Reading a nanobody interface on a DUF1667 protein

The binder covers a surface made mostly of loops, with a stretch of helix at one edge, on a bacterial DUF1667 domain-containing protein. This patch mixes charged and hydrophobic side chains with exposed backbone. All structures and binding effects here are computed, not measured.

Target sequence: MEDGNVIIKGEVCKRGKEYLKQEFLEPKRILTSTVVVEQSRSKRLPVRTRTGIPKREIFRAMDELSKVKVQPPIKIGDVIIPNFLGTGVDLLASDDIRD

Starting nanobody: DVQLVESGGGLVQAGGSLRVSCAASGRTFSTYSMGWFRQAPGKEREFVAAILGRDGRTYYADSVKGRFTISRDSAKNTVYLQMNSLKPEDTAVYYCAAIGPYITSGEYYEDFAGYWGQGTQVTVSS

Folding the sequences together gives this model.
């Protein structure tokens, strides 16, 4: 039953494992992207999440980041968006940007 | 831990004025872009006003321009919303939000807000 039916005899155990993975072990990925730098047509600031966020959030996150504008100066490691999209994970600058 | 606590809500007659406050604790937000949002019953939460952390620029929803003023007192870690010429359609729960120190995209503040207060009720009677 613990691995689904706890029975470690193949099929039932496998189903239990898959159910637990689905509920507790959702894949996480570090998001890397860029955001627009205000008053610059060509400059974009590289950004990344501090740690992994749920893989299912990645496409929405990239879409939302297309709307972000930031104002320099910014240093590598600075928090750009705290608690990014409610994930509990901060979005950070991956590079410096001076004026 | 970070907390944002709104206060100053209440009942006011149309045409009146009210100031709501957002006191932050757990960290300083003096360089953060901060915003006010509101939610009327049965409606989606909507942007009201924002003040940028870097340069103090302010942004307002069209529906409140000319009537509302956002400001901050960094020494008190507090953001204010002065609401003048209030109308019944301004009735809502008003929420304070902390967004971030570098963000200048006013129209998307809700999607980027990392911290929210619990809200203060403003009711404007006709």
């Amino acid at each position: 039953m613990e691995d689904g039916n706890v029975i470690i005899k193949g099929e039932v155990c496998k189903r239990g494992k898959e159910y637990l993975k689905q509920e507790f072990l959702e894949p996480k990925r570090i998001l890397t992207s860029t955001v627009v730098v205000e008053q610059s047509r060509s400059k974009r600031l590289p950004v990344r999440t501090r740690t992994g966020i749920p893989k299912r959030e990645i496409f929405r996150a990239m879409d939302e980041l297309s709307k972000v504008k930031v104002q320099p100066p910014i240093k590598i490691g600075d928090v750009i968006i705290p608690n990014f999209l409610g994930t509990g994970v901060d979005l950070l600058a991956s590079d410096d940007i001076r004026d | 831990d970070v907390q944002l606590v709104e206060s100053g809500g209440g009942l006011v007659q149309a045409g009146g004025s009210l100031r709501v406050s957002c006191a932050a604790s757990g960290r300083t937000f003096s360089t953060y872009s901060m915003g006010w949002f509101r939610q009327a019953p049965g409606k989606e939460r909507e942007f009201v006003a924002a003040i940028l952390g870097r340069d103090g620029r302010t942004y307002y929803a069209d529906s409140v321009k000319g009537r509302f003023t956002i400001s901050r007192d960094s020494a008190k870690n507090t953001v204010y919303l002065q609401m003048n010429s209030l109308k019944p359609e301004d009735t809502a729960v008003y929420y304070c939000a902390a967004i971030g120190p570098y963000i200048t995209s006013g129209e998307y503040y809700e999607d980027f807000a990392g911290y929210w207060g619990q809200g203060t009720q403003v009711t404007v009677s006709s």

Numbering is sequential along each chain and follows no antibody scheme. At the start, the nanobody's CDR3 loop makes most of the contacts, CDR1 touches target Pro82, and CDR2 reaches target Glu38, Gln71 and Pro73. Each candidate adds mutations to the working design, meaning the best nanobody so far.

Q: True or false: the Tyr32Ile and Asp111Arg candidate is predicted to bind less tightly than the starting design.

A: False; it is predicted to bind far more tightly and becomes the working design. In CDR3, Asp111 sits close to the equally negative target Glu64. Arginine turns that pairing into a salt bridge, although it lies near the positive target Lys67. In CDR1, Ile32 keeps tyrosine's contact with target Pro82 and adds the hydrophobic Val79. The pose also shifts, with binder Arg27 gaining a salt bridge to target Asp90 and binder Arg57 losing one to target Glu38. Either mutation, or both, could explain the gain.

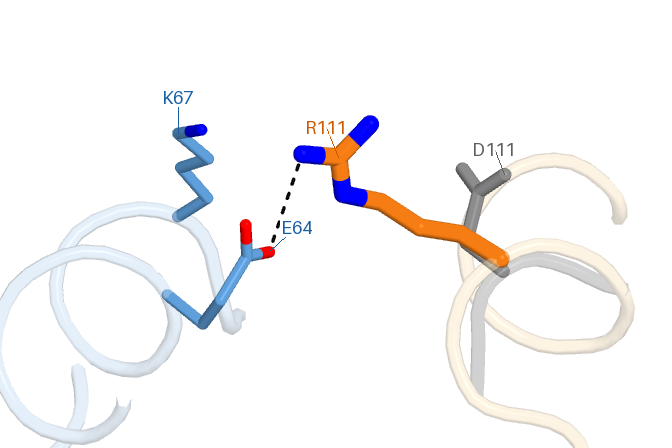
Asp111Arg beside target Glu64 and Lys67, with the old binder laid onto the new pose, the old side chain gray, the new one orange and target residues blue. Each close-up shows one of several predicted models, with close polar atoms joined by dashes; the description keeps to bonds found in a majority of the models.

Q: In brief, what is the expected effect of Pro101Gly and Tyr102Gln on binding?

A: They are expected to enhance it, and both carry forward. In CDR3, Pro101 rests against target Ile80, while glycine forms a backbone-to-backbone hydrogen bond with it. Glycine has the amide hydrogen that proline lacks. Gln102 gives up tyrosine's packing against target Val68, Val70, Ile80 and Ile81, but bonds to the backbone of target Gln71 and touches Ile74. Better backbone pairing may outweigh the lost packing.

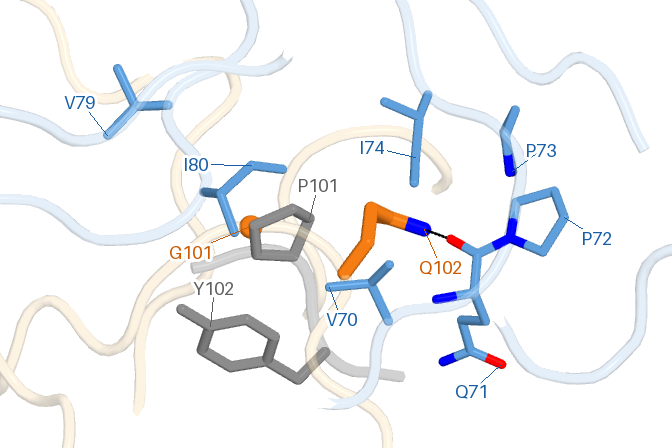
Tyr102Gln and Pro101Gly with target Val70 through Ile74, Val79 and Ile80.

Q: Are Ile32Tyr and Arg111Asp predicted to strengthen or weaken binding?

A: They are predicted to weaken it greatly, so the working design stands. Asp111 loses arginine's salt bridge to target Glu64 and finds no lasting partner. Tyr32 still lies against target Val79 and Pro82 and even adds a hydrogen bond to Asp90, but this does not rescue the pair.

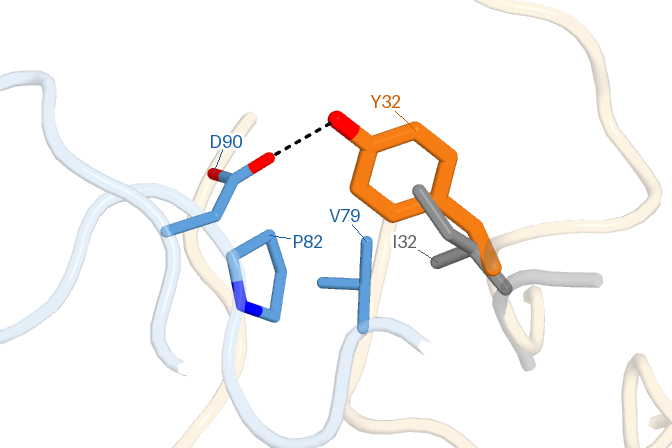
Ile32Tyr with target Val79, Pro82 and Asp90.

Q: True or false: with Ile103Trp and Gly114Ile, predicted binding is weaker than in the working design.

A: True, it is predicted to be far weaker, and neither is kept. In the working design's CDR3, Ile103 only grazes target Lys69, Val70, Ile80 and Ile81, while the Gly114 backbone bonds to target Asn83. The candidate cannot be placed reliably, so its contacts are unknown. Crowding by the larger side chains is one possibility.

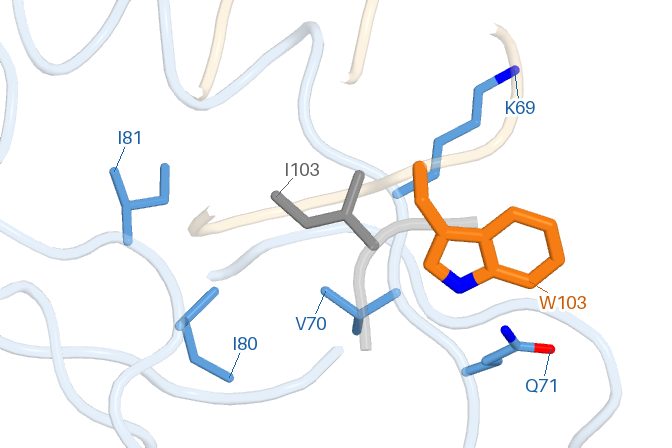
Ile103Trp laid onto the earlier design's pose, with target Lys69, Val70, Gln71, Ile80 and Ile81.

Q: What effect on binding is expected from Gly101Pro and Arg111Glu?

A: They are expected to diminish it and are dropped. Pro101 packs against target Val70 and Ile80 but loses glycine's backbone bond, and binder Gln102 loses its backbone pairing with target Gln71. Glu111 gains a salt bridge to target Lys67 while placing negative charge beside Glu64. Both the lost pairing and the reversed charge may contribute.

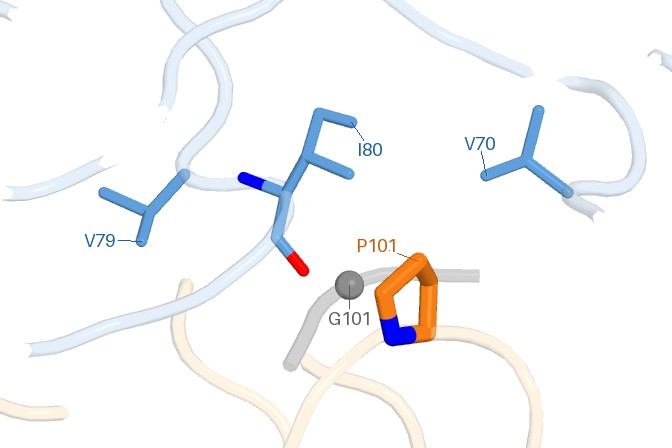
Gly101Pro with target Val70, Val79 and Ile80.

Q: Is the Phe112Ser and Tyr115Met candidate predicted to bind more strongly or more weakly?

A: Much more weakly, by prediction, so it is set aside. In CDR3, Phe112 covers target Glu64, Val68 and Ile81, whereas the small, polar serine merely brushes target Ile80 through Pro82. Met115 keeps tyrosine's contact with target Asn83 but loses Pro82. Reduced hydrophobic packing is a likely cause.

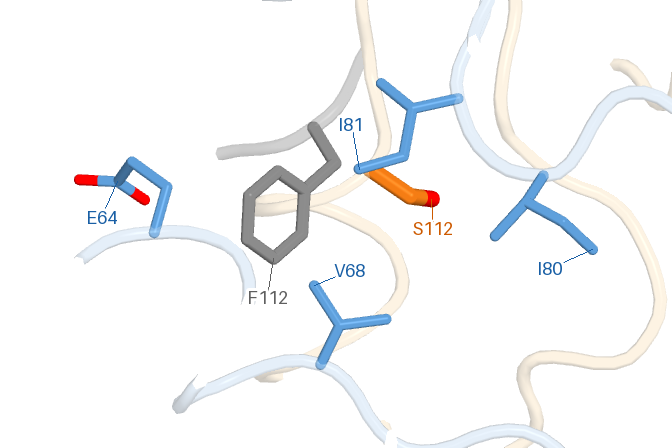
Phe112Ser with target Glu64, Val68, Ile80 and Ile81.

Q: True or false: Arg27His and Tyr115Thr are predicted to loosen binding.

A: True, the predicted loss is large, and the working design stays. Arg27 in CDR1 forms a salt bridge with target Asp90, despite the nearby positive target Arg50, and binder Tyr115 lies against target Pro82 and Asn83. Neither replacement holds a steady contact, perhaps because both are shorter and histidine is mostly uncharged.

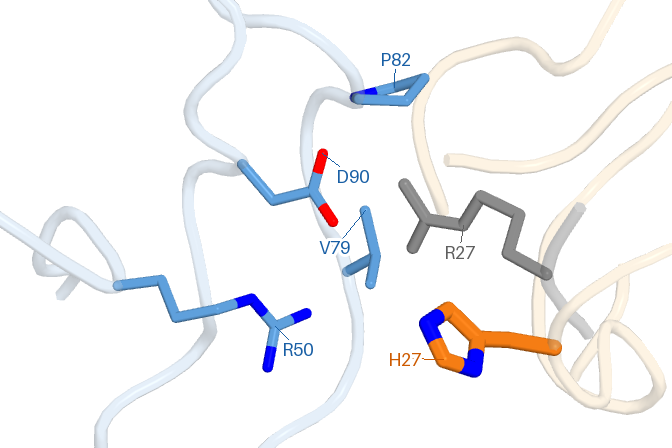
Arg27His with target Arg50, Val79, Pro82 and Asp90.

Q: Briefly, how are Tyr108Met and Phe112Ile expected to affect binding?

A: They are expected to enhance it, and both join the working design. In CDR3, Tyr108 touches target Lys67, while the flexible methionine lies against both Glu64 and Lys67 on the target helix. Ile112 retains only target Ile81 from phenylalanine's contacts. Unlike serine, it remains hydrophobic, which may matter more here than having a ring. Binder Gln102 also gains a bond to the backbone of target Pro72, and binder Ile103 settles against target Ile80.

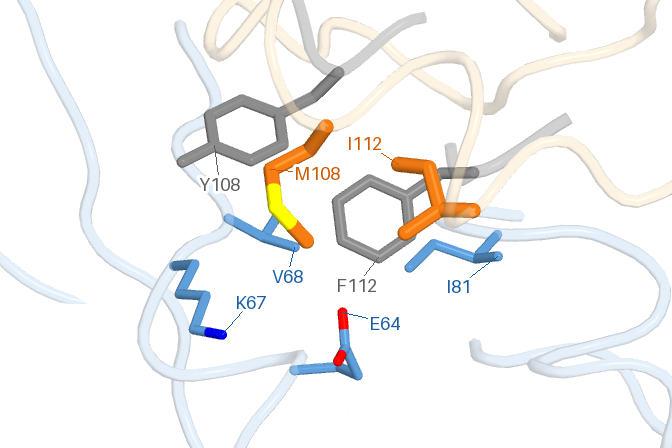
Phe112Ile and Tyr108Met with target Glu64, Lys67, Val68 and Ile81.

Q: Do Ile32Tyr and Ile99Gly strengthen or weaken predicted binding?

A: They weaken predicted binding sharply and are not retained. Tyr32 keeps target Pro82 but loses isoleucine's contact with Val79. Binder position 99, in CDR3, hardly meets the target as either isoleucine or glycine, so contacts say little about its role. Glycine might leave the loop less well supported.

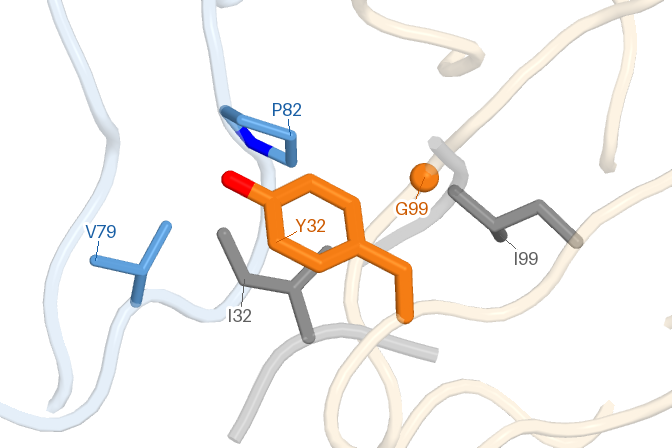
Ile32Tyr and Ile99Gly with target Val79 and Pro82.

Q: True or false: the Ile32Tyr and Ser33Asn candidate is predicted to bind less tightly than the working design.

A: True, its predicted binding is weaker, and it is dropped. Here Tyr32 keeps target Val79 and Pro82 and bonds to Asp90, while binder Arg27 loses its salt bridge to that same aspartate. Binder position 33 has no stable contact before or after. Every return to tyrosine so far accompanies a loss, suggesting that the smaller isoleucine fits better, though none tests it alone.

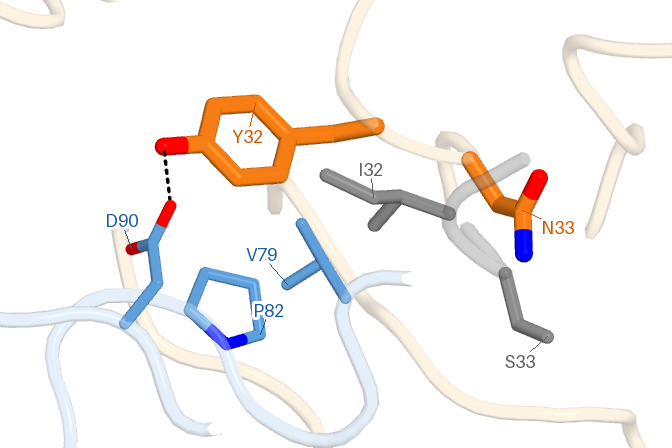
Ile32Tyr and Ser33Asn with target Val79, Pro82 and Asp90.

Q: What is the expected effect of Arg27Leu and Gly101Tyr?

A: They are expected to diminish binding greatly, and neither carries forward. The uncharged Leu27 loses the salt bridge to target Asp90. Gly101 by now pairs with the backbones of target Val79 and Ile80, whereas tyrosine keeps only the Val79 bond and leans on target Asp78. The pose shifts, and backbone pairing with target Gln71 passes from binder Gln102 to Ile103, possibly to make room for the ring.

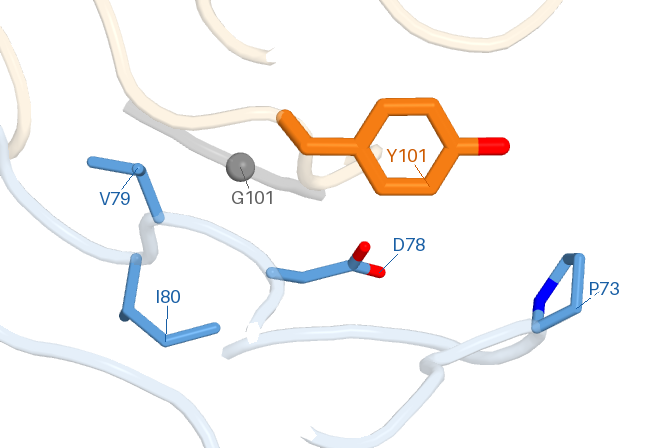
Gly101Tyr with target Pro73, Asp78, Val79 and Ile80.

Q: Are Glu107Asp and Gly114Leu predicted to strengthen or weaken binding?

A: They are predicted to weaken it greatly and are discarded. In the working design's CDR3, Glu107 only skims target Lys67, while Gly114 bonds to target Asn83. No dependable pose emerges for the candidate, so contacts cannot explain the result.

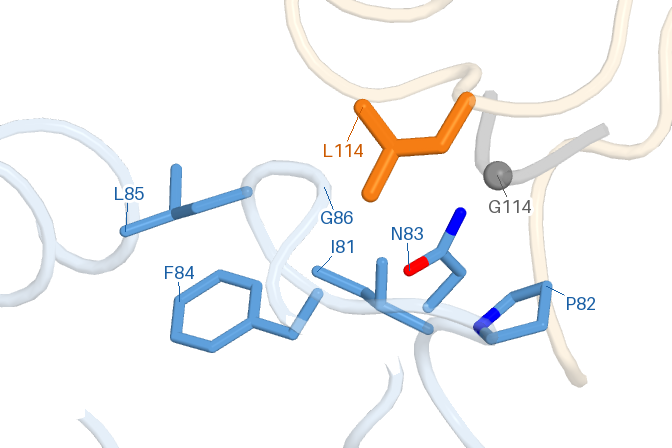
Gly114Leu with target Ile81 through Gly86.

Q: True or false: Ile99Pro and Gln102His give weaker predicted binding.

A: True, predicted binding is much weaker, so the working design is unchanged. Binder Ile99 has little direct contact, but Gln102 bonds to the backbones of target Gln71 and Pro72 and lies against Pro73 and Ile74. The candidate's placement is too uncertain to show new contacts. Proline may distort CDR3, or histidine may fail to reproduce glutamine's bonding.

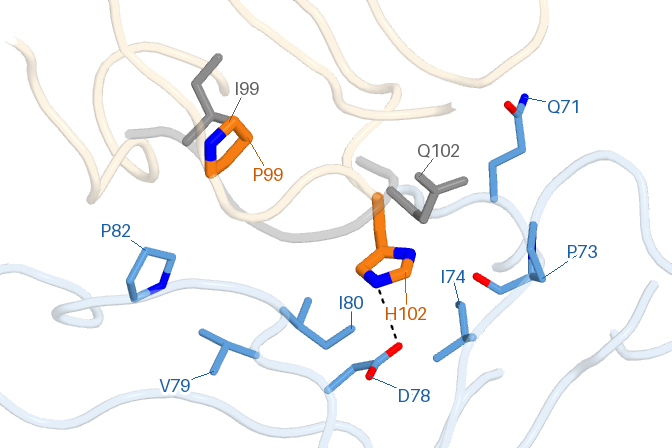
Gln102His and Ile99Pro with target Gln71, Pro73, Ile74, Asp78, Val79, Ile80 and Pro82.

Q: In short, what are Tyr59Met and Gly114Val expected to do to binding?

A: They are expected to diminish it greatly and are left behind. Tyr59 in CDR2 has only a glancing contact with target Gln71, and methionine makes no steady one. Val114 packs against target Pro82 and Asn83 but loses glycine's backbone hydrogen bond to Asn83. That bond, or the backbone shape glycine allows, may be worth more than the added packing.

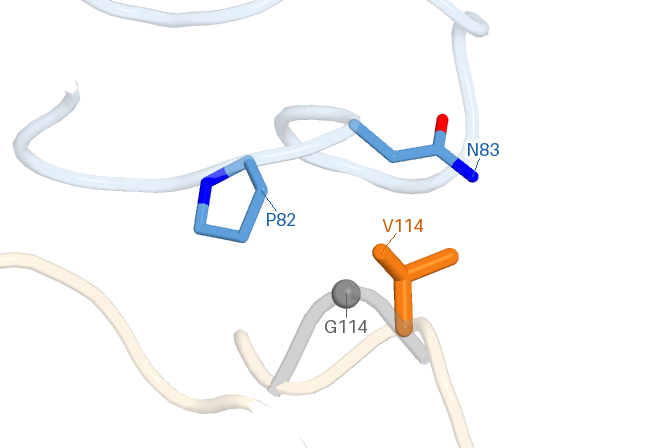
Gly114Val with target Pro82 and Asn83.

Q: Is binding predicted to strengthen or weaken with Arg57Lys and Thr104Gln?

A: It is predicted to weaken, and neither mutation is kept. In CDR2, Lys57 preserves arginine's charge but loses its hydrogen bond to target Gln71. In CDR3, Gln104 keeps the backbone pairing with target Lys69 and the contact with Gln71. It lacks threonine's further bonds to target Glu38 and the Lys69 backbone, which probably depend on a short side chain holding a hydroxyl in place. Binder Ser105 also loses its hold on target Val68 and Lys69.

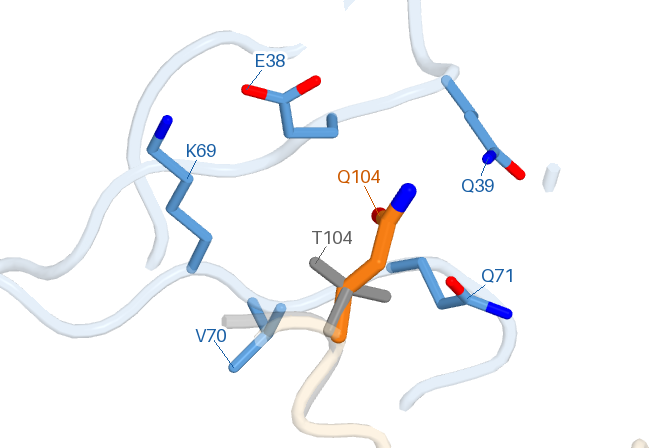
Thr104Gln with target Glu38, Gln39, Lys69, Val70 and Gln71.

Q: True or false: the Tyr59His and Gly114Lys candidate is predicted to bind less tightly than the working design.

A: True, it is predicted to bind far less tightly and is dropped. His59 loses tyrosine's faint contact with target Gln71. Lys114 stretches across target Asn83, Leu85 and Gly86, but glycine's backbone bond to Asn83 disappears, and binder Met108 leaves target Glu64. All the replacements of Gly114 accompany large losses, which points to a need for glycine, although each comes with another mutation.

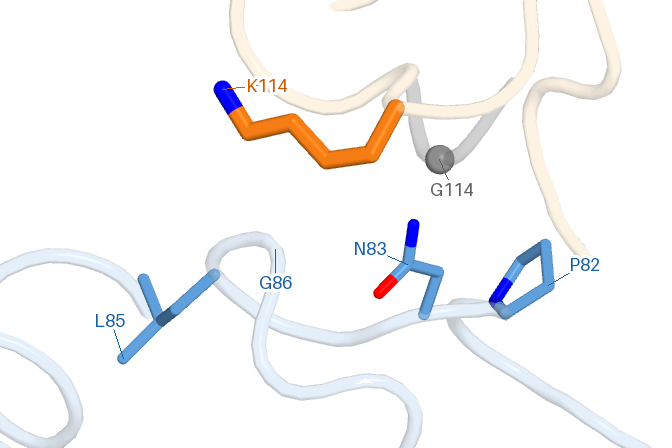
Gly114Lys with target Pro82, Asn83, Leu85 and Gly86.

The best design overall carries Tyr32Ile, Pro101Gly, Tyr102Gln, Tyr108Met, Asp111Arg and Phe112Ile. It is predicted to bind far better than the starting nanobody, and its interface is modelled with confidence.

Final sequence: DVQLVESGGGLVQAGGSLRVSCAASGRTFSTISMGWFRQAPGKEREFVAAILGRDGRTYYADSVKGRFTISRDSAKNTVYLQMNSLKPEDTAVYYCAAIGGQITSGEMYERIAGYWGQGTQVTVSS

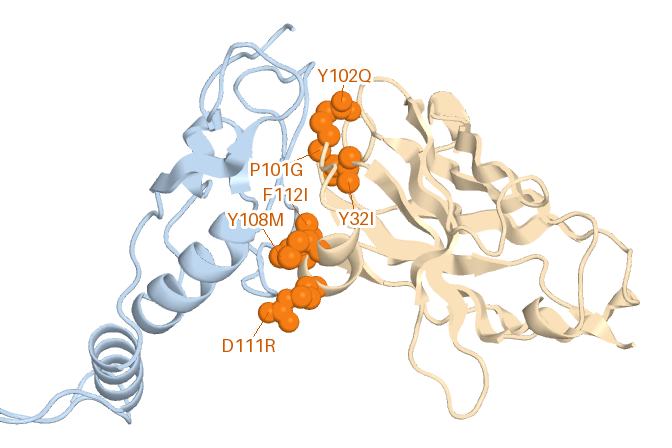
The whole final complex, with the target pale blue, the binder pale orange and side chains that differ from the start as orange spheres.

Against this target, the predictions favor a CDR3 that pairs with exposed backbone, though paired mutations leave each residue's role an inference. Glycine at binder position 101 bonds to target Val79 and Ile80, glutamine at 102 to target Gln71 and Pro72, and the small, hydroxyl-bearing Thr104 and Ser105 to target Lys69. Glycine at 114 offers its own backbone to target Asn83.

Around these bonds, the predictions favor hydrophobic packing: binder Ile32 on target Val79 and Pro82, Met108 along the target helix, Ile112 on target Ile81, and Tyr115 on target Pro82 and Asn83. They also favor arginines at binder positions 27, 57 and 111, facing target Asp90, Gln71 and Glu64 respectively. They argue against an acid at binder position 111, a small polar residue at 112, tyrosine at 32, glycine or proline at 99, and any added bulk at 101 or 114 that costs a backbone hydrogen bond.